Reshaping a minibinder around a tyrosine of YjcQ

A tyrosine on a strand of YjcQ, a protein from an unclassified Collinsella, offers a binder both a ring to lean on and a hydroxyl for hydrogen bonding. Here a helical minibinder of 75 residues is modeled against it.

Target, possibly one domain of the protein: MKLSRPFSMTSEKTRRKRGKRHGNATSTGNSSTASGASMAKNDYHVIVYRILLYLYTCLKGGEDVDPKRLDEIALAAGANERYWHYILCSLLDYGFISGAVRVEVDNTFDRVYGLDGACITPRGIEYLTDNSFMAKVRKFLKDAKDIAPFI

Starting binder: QRPLTRRERRSLAAVAVIRQAVLLFREGDPRAAEEIRIARRYFLKNRDLEAEVAAEFRRQGREDEFDLFMRRFVQ

This is the structural model for those sequences.
Amino acid sequence: MKLSRPFSMTSEKTRRKRGKRHGNATSTGNSSTASGASMAKNDYHVIVYRILLYLYTCLKGGEDVDPKRLDEIALAAGANERYWHYILCSLLDYGFISGAVRVEVDNTFDRVYGLDGACITPRGIEYLTDNSFMAKVRKFLKDAKDIAPFI
Amino acid sequence: QRPLTRRERRSLAAVAVIRQAVLLFREGDPRAAEEIRIARRYFLKNRDLEAEVAAEFRRQGREDEFDLFMRRFVQ
């Protein structure tokens, strides 16, 4: 299931949330290419990195969070709506972000609302900057010439 | 500092869903109707839902669009 209307970018829409490797990823050494072997475009850690990086950039710059920018992250990953909201819920559960609200919806997955009020927490900053998976994501994106614009 | 009660959590959830519905409406996005169906589950009475939608339009300074929204997506 694809996220509905991700690039239509209705300016008030909240949406989308996910695994890839690129050139370095095609090397066959398991230990040397963890980012390449396990990092598809919709990789959980890649999506988390991009969300946290964006929110941290907003925090450092004193800028309001734009939900359309978050929608672009989900679209770029090709993340379906269930996976996107799973990731957002996990960020809330781990305490990496605050300000958004998890909503239970009958007979389906929980959804996250209020992303325009979301903020990275100090625990999220530590995860983004000091976690080994985030370091692997950063290298993966750099090697793919997908420059991480904020850090 | 205290944990929110179940009722407080439901109220915040309802407000969040309605805010999303109004944002979709402002973009001309028909998915506002789905968000309103979700929001209805938080209200026993339709007039309580209507009051919260009205409050959201007041918060955004768009009171003149309330009747159109209600006709299109709520009633």

All complexes are models, and all binding outcomes are predictions rather than measurements.

The tyrosine is the target's Y113, which shares its face with V103 and V105. The binder meets them with A13, V17 and Q20 from its first helix and E35, I38 and Y42 from its second. Each step applies one or more swaps to the parent, the best design so far, and is judged against it.

The first step is V17T+E27S. The binder's V17 rests on the target's V103 and Y113, while E27 has no steady partner. The result is a predicted loss, with no reliable placement of the binder. Threonine may bring an unwelcome hydroxyl to a nonpolar contact, though either swap could be responsible.

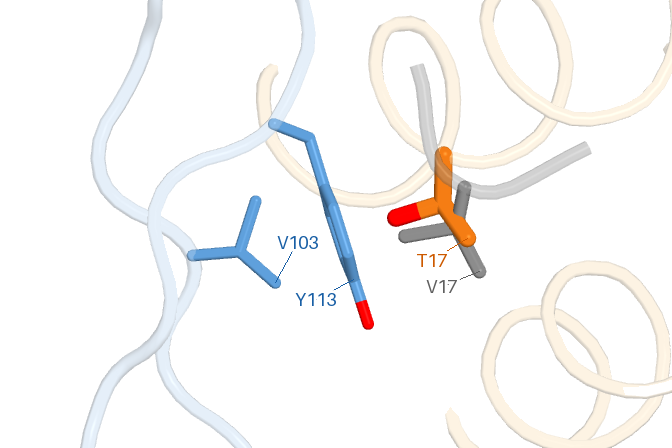
V17T beside the target's V103 and Y113, with the old side chain gray, the new one orange and target residues blue. The close-ups each come from a single predicted structure, whose polar contacts are dashed; the discussion ignores those that don't recur across predictions.

Q20I+E27D replaces a glutamine lying against the target's Y113 and shortens the unpartnered E27. Predicted binding falls, and the pose becomes uncertain. Isoleucine branches near the backbone and may fit the ring less well than flexible glutamine.

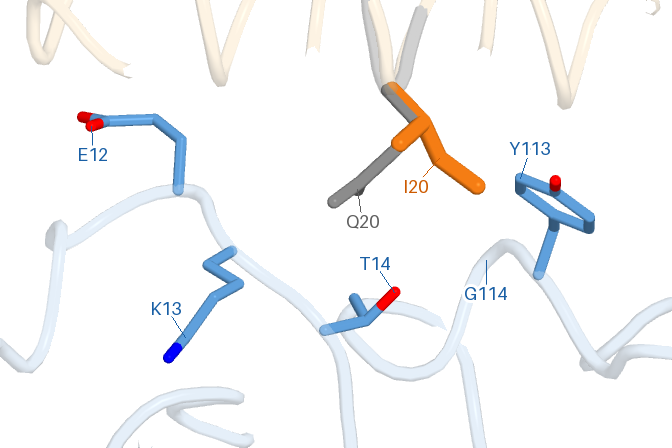
Q20I laid onto the parent's pose, near the target's Y113 and G114.

A13L+V17I enlarges two binder residues that touch the target's V103, with V17 also reaching Y113. A predicted loss follows, without a dependable pose. The added bulk might hold the helix away from the strands.

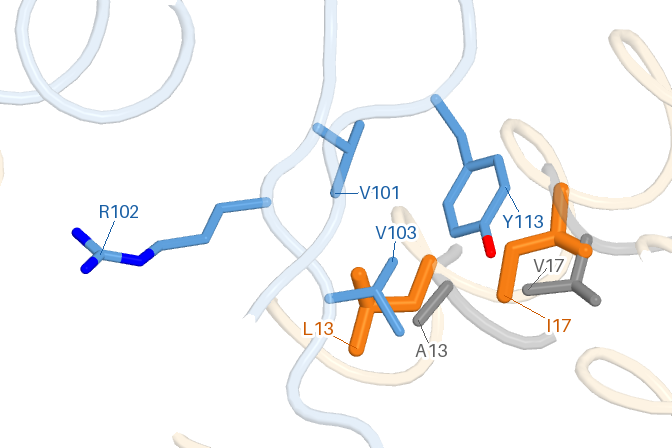
A13L+V17I with the target's V101, V103 and Y113.

E27I+R31Q removes two binder charges, neither in steady contact with the target. This brings a predicted loss and no trustworthy pose, which the parent's contacts do not explain.

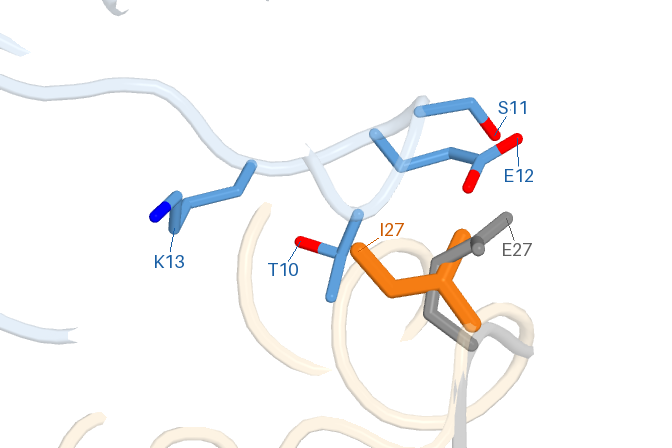
E27I laid onto the parent's pose, near the target's S11, E12 and K13.

In L12R+Y42Q, the binder's L12 has no regular partner, while Y42 touches the target's V103 and hydrogen bonds to the E104 backbone. The pair gives a large predicted gain and becomes the parent. Q42 lies against the target's V105 and D106, bonding to the D106 backbone, and the binder's R31 forms a salt bridge with the target's D71. R12 makes no lasting contact. Slimmer glutamine may let the second helix settle along the loop, but the swaps share the credit.

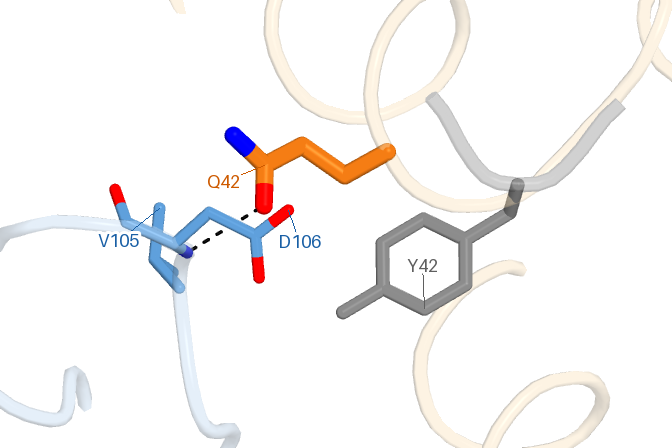
Y42Q with the target's V105 and D106, the old binder laid onto the new pose.

E27Q+I38D alters a binder glutamate that grazes the target's K68 and an isoleucine nestled against V105 and R111. The predicted loss is large, and no pose is convincing. Aspartate could in principle pair with arginine, but a charge probably makes a poor substitute for nonpolar packing on valine.

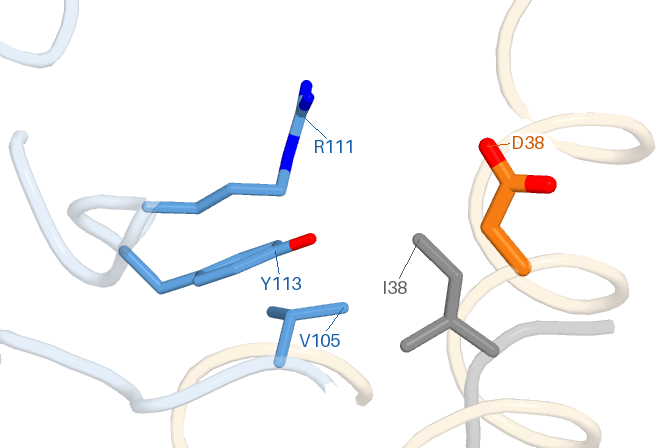
I38D among the target's V105, R111 and Y113.

Next comes V17F+E35D. The binder's V17 touches the target's Y113, and E35 both presses on and hydrogen bonds to that tyrosine while forming a salt bridge with R111. The outcome is a large predicted loss, with the binder's position unresolved. Crowding by phenylalanine or the shorter reach of aspartate could explain it.

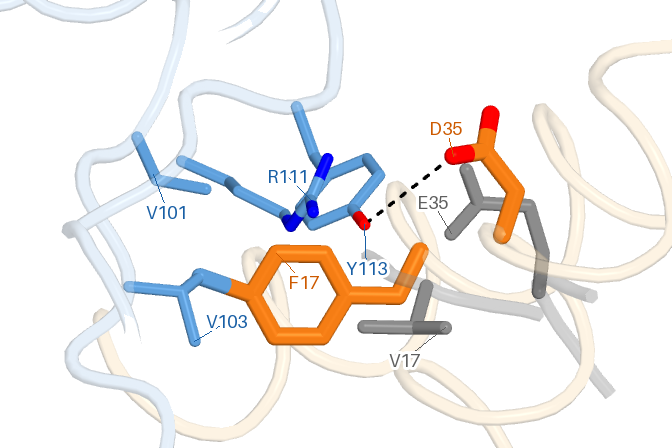
V17F+E35D with the target's V103, R111 and Y113.

E35D alone shortens that same glutamate, partner to the target's R111 and Y113. It yields a large predicted gain and is carried forward. D35 gives up the R111 salt bridge but keeps both interactions with Y113, and the binder's R41 now pairs with the target's D106. The shorter acid may draw the helix into a better fit. This also points to V17F as the trouble in the previous step, showing how one swap can mask another's benefit.

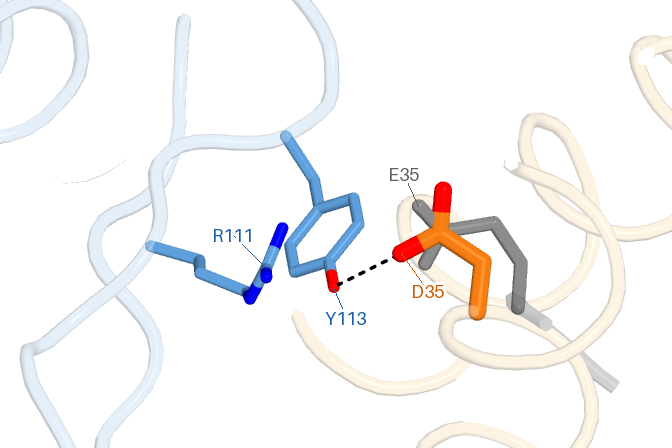
E35D with the target's R111 and Y113.

A16L+Q20F enlarges two binder residues that lie on the target's Y113. Predicted binding drops sharply. The pose shifts, with L16 meeting the target's V101 and G114 while F20 stays on Y113. Together they may be too bulky for the parent's arrangement.

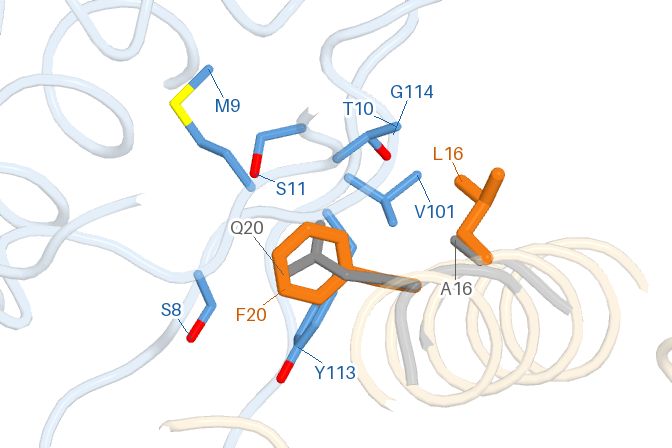
A16L+Q20F near the target's V101, Y113 and G114, the old binder laid onto the new pose.

V17I+R41F changes the binder valine on the target's V103 and Y113, and the arginine paired with D106. A large predicted loss results. I17 retains both neighbors, but F41 finds no steady partner. The broken salt bridge, the extra bulk at 17 or an unpartnered ring could each contribute.

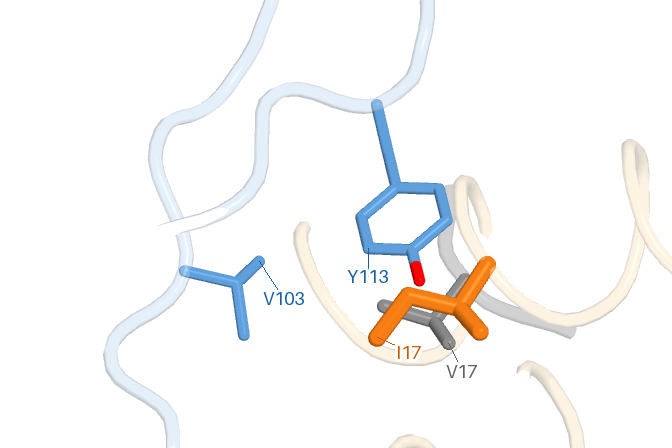
V17I against the target's V103 and Y113.

D64E lengthens an acid in the binder's fourth helix that has no regular target contact. The prediction is essentially unchanged, and the parent stays. E64 keeps the charge and likewise finds no partner.

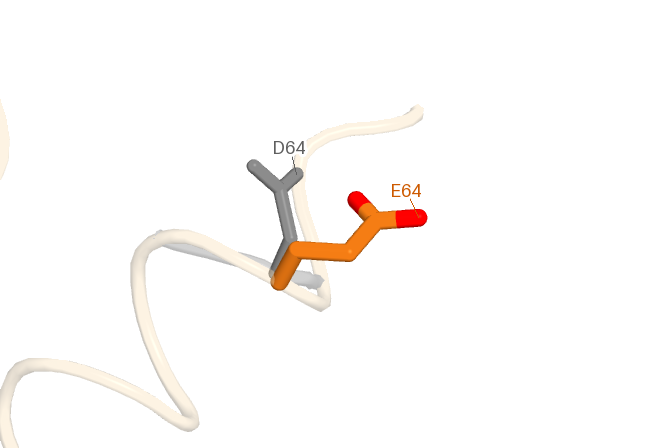
D64E, the old binder laid onto the new pose, with no target residue close enough to draw.

F57M swaps a ring in the binder's third helix, also off the interface. Predicted binding holds level, so the swap is not kept. Methionine makes no steady target contact either and is plausibly an adequate nonpolar substitute.

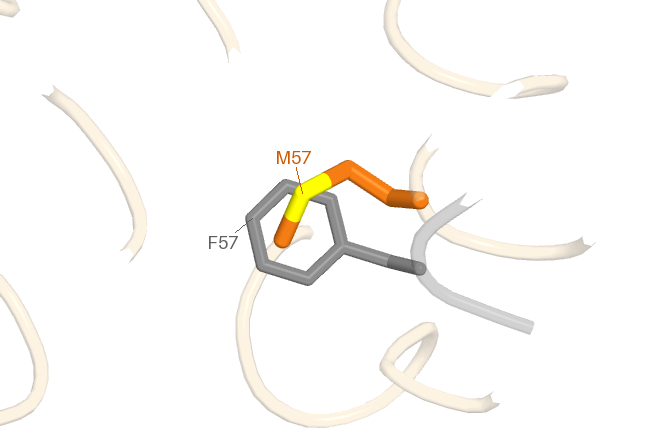
F57M, with no target residue close enough to draw.

L23A+F43L trims one residue in each of the binder's first two helices, neither in steady touch with the target. The pair earns a predicted gain and becomes the parent. Neither new residue gains a target partner, and the binder's Q42 loses a hydrogen bond it had been making to the target's E104 backbone. The contacts do not explain the gain, though the helices may sit together differently.

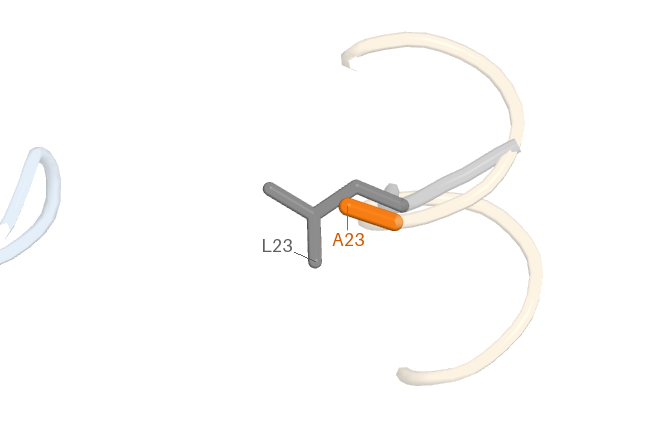
L23A, the old binder laid onto the new pose, with no target residue close enough to draw.

V17A+R41A cuts back the binder valine on the target's V103 and Y113, and the arginine bridging to D106. There is no clear predicted change, and the parent stands. A17 touches only Y113, and the binder's salt bridges to D106 and D71 disappear. In possible compensation, the binder's R12 reaches the target's V101, and Q42 meets V103 and the E104 backbone. The D106 bridge thus looks dispensable here, so its removal alone may not explain the loss with V17I+R41F.

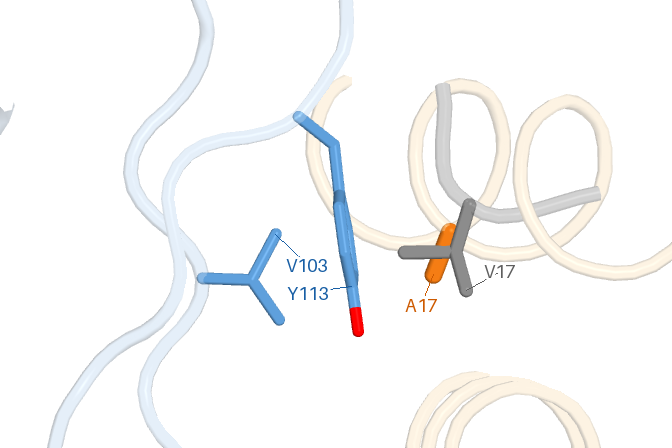
V17A with the target's V103 and Y113.

In A16I+D35M, the binder's A16 sits on the target's V101 and Y113, and D35 supplies the hydrogen bond to Y113. This step brings a large predicted loss. I16 keeps both neighbors, while M35 touches the tyrosine without bonding to it. The binder's I38 and Q42 pick up packing, but V17 leaves the target's V103 and E27 loses a salt bridge with the target's K68. The missing hydrogen bond and the branched bulk at 16 are both suspects.

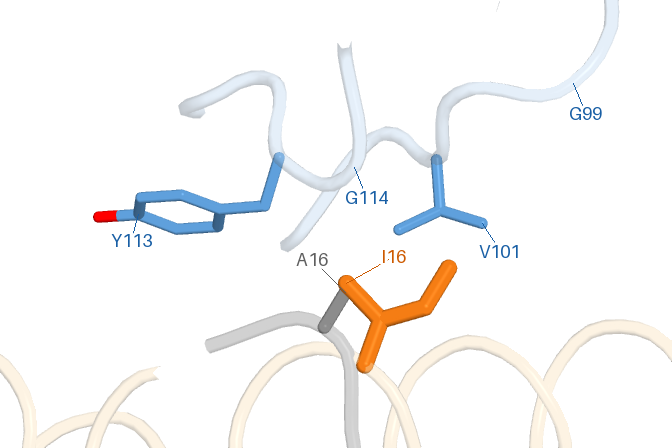
A16I with the target's V101, Y113 and G114.

Q20V+D29Q replaces the binder glutamine on the target's Y113 and a loop aspartate with no steady partner. The predicted loss is again large. V20 still touches the ring and Q29 remains unpartnered, but the binder's A16 leaves the target's V101, and the salt bridges to K68 and D71 break. Short, branched valine may seat the helix differently, although the loop swap could also matter.

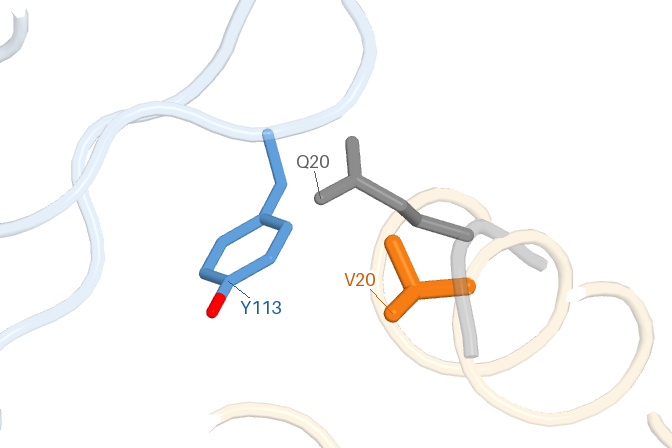
Q20V against the target's Y113.

A16K+E34L changes the binder alanine on the target's V101 and Y113, and a glutamate that brushes R111. Predicted binding is about even, and neither swap is adopted. K16 keeps those neighbors, adds the target's G114 and hydrogen bonds to the G99 backbone. L34 leans on R111, while the binder's V17 loses V103. Size alone therefore seems not to rule out a residue at 16, where unbranched lysine may bend to fit as leucine and isoleucine cannot.

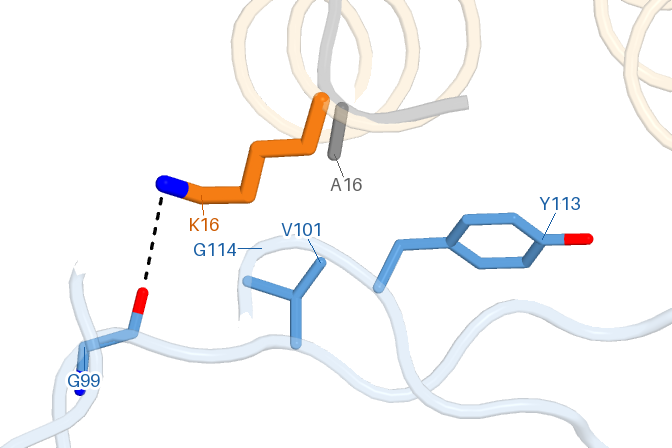
A16K with the target's G99, V101, Y113 and G114.

R19N+R41H replaces two binder arginines that form salt bridges with the target's D116 and D106, respectively. The model predicts a loss. N19 has no steady partner, and H41 holds D106 through a hydrogen bond instead. Since R41A was tolerated alongside V17A, the D116 bridge may be the costlier one to lose.

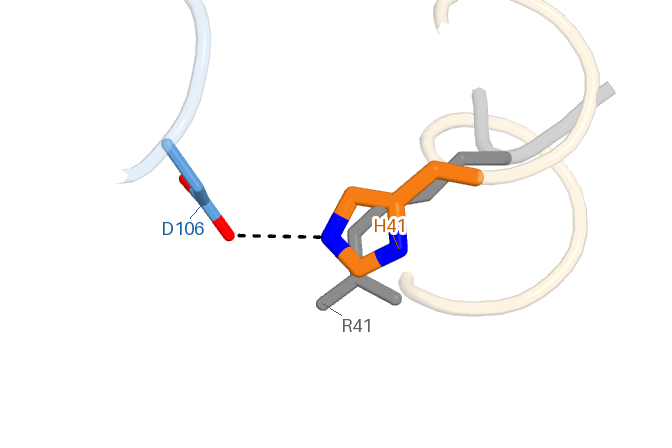
R41H with the target's D106.

The best design overall carries L12R+L23A+E35D+Y42Q+F43L, with a large predicted gain over the start and a confidently modeled interface.

Final binder: QRPLTRRERRSRAAVAVIRQAVALFREGDPRAAEDIRIARRQLLKNRDLEAEVAAEFRRQGREDEFDLFMRRFVQ

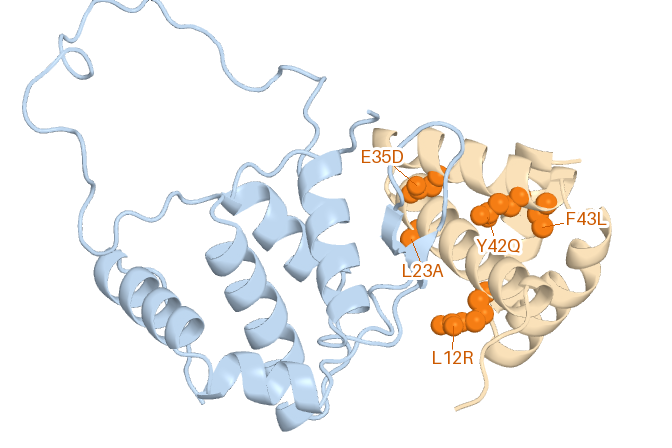
The final complex, with the target pale blue, the binder pale orange and side chains that differ from the start as orange spheres.

The predictions favor a binder that surrounds the target's Y113 with modest side chains: A16, V17 and Q20 for packing, and a short acid at 35 for the hydrogen bond. D35 has the clearest support, being the only gain traced to a single swap. The binder's A13, A16 and V17 also cover the target's V101 and V103, and nonpolar I38 covers V105. Around this center, the binder's R19, E27, R31 and R41 meet opposite charges at the target's D116, K68, D71 and D106, though not every bridge appears essential. Glutamine at 42 and smaller residues at 23 and 43 arrive in favored pairs, yet none holds a steady target contact in the final model.

The predictions disfavor anything larger than valine at 17, leucine or isoleucine at 16, nonpolar replacements at 20 or 35, an acid at 38 and replacement of E27. These cautions come from paired swaps, so each remains an inference.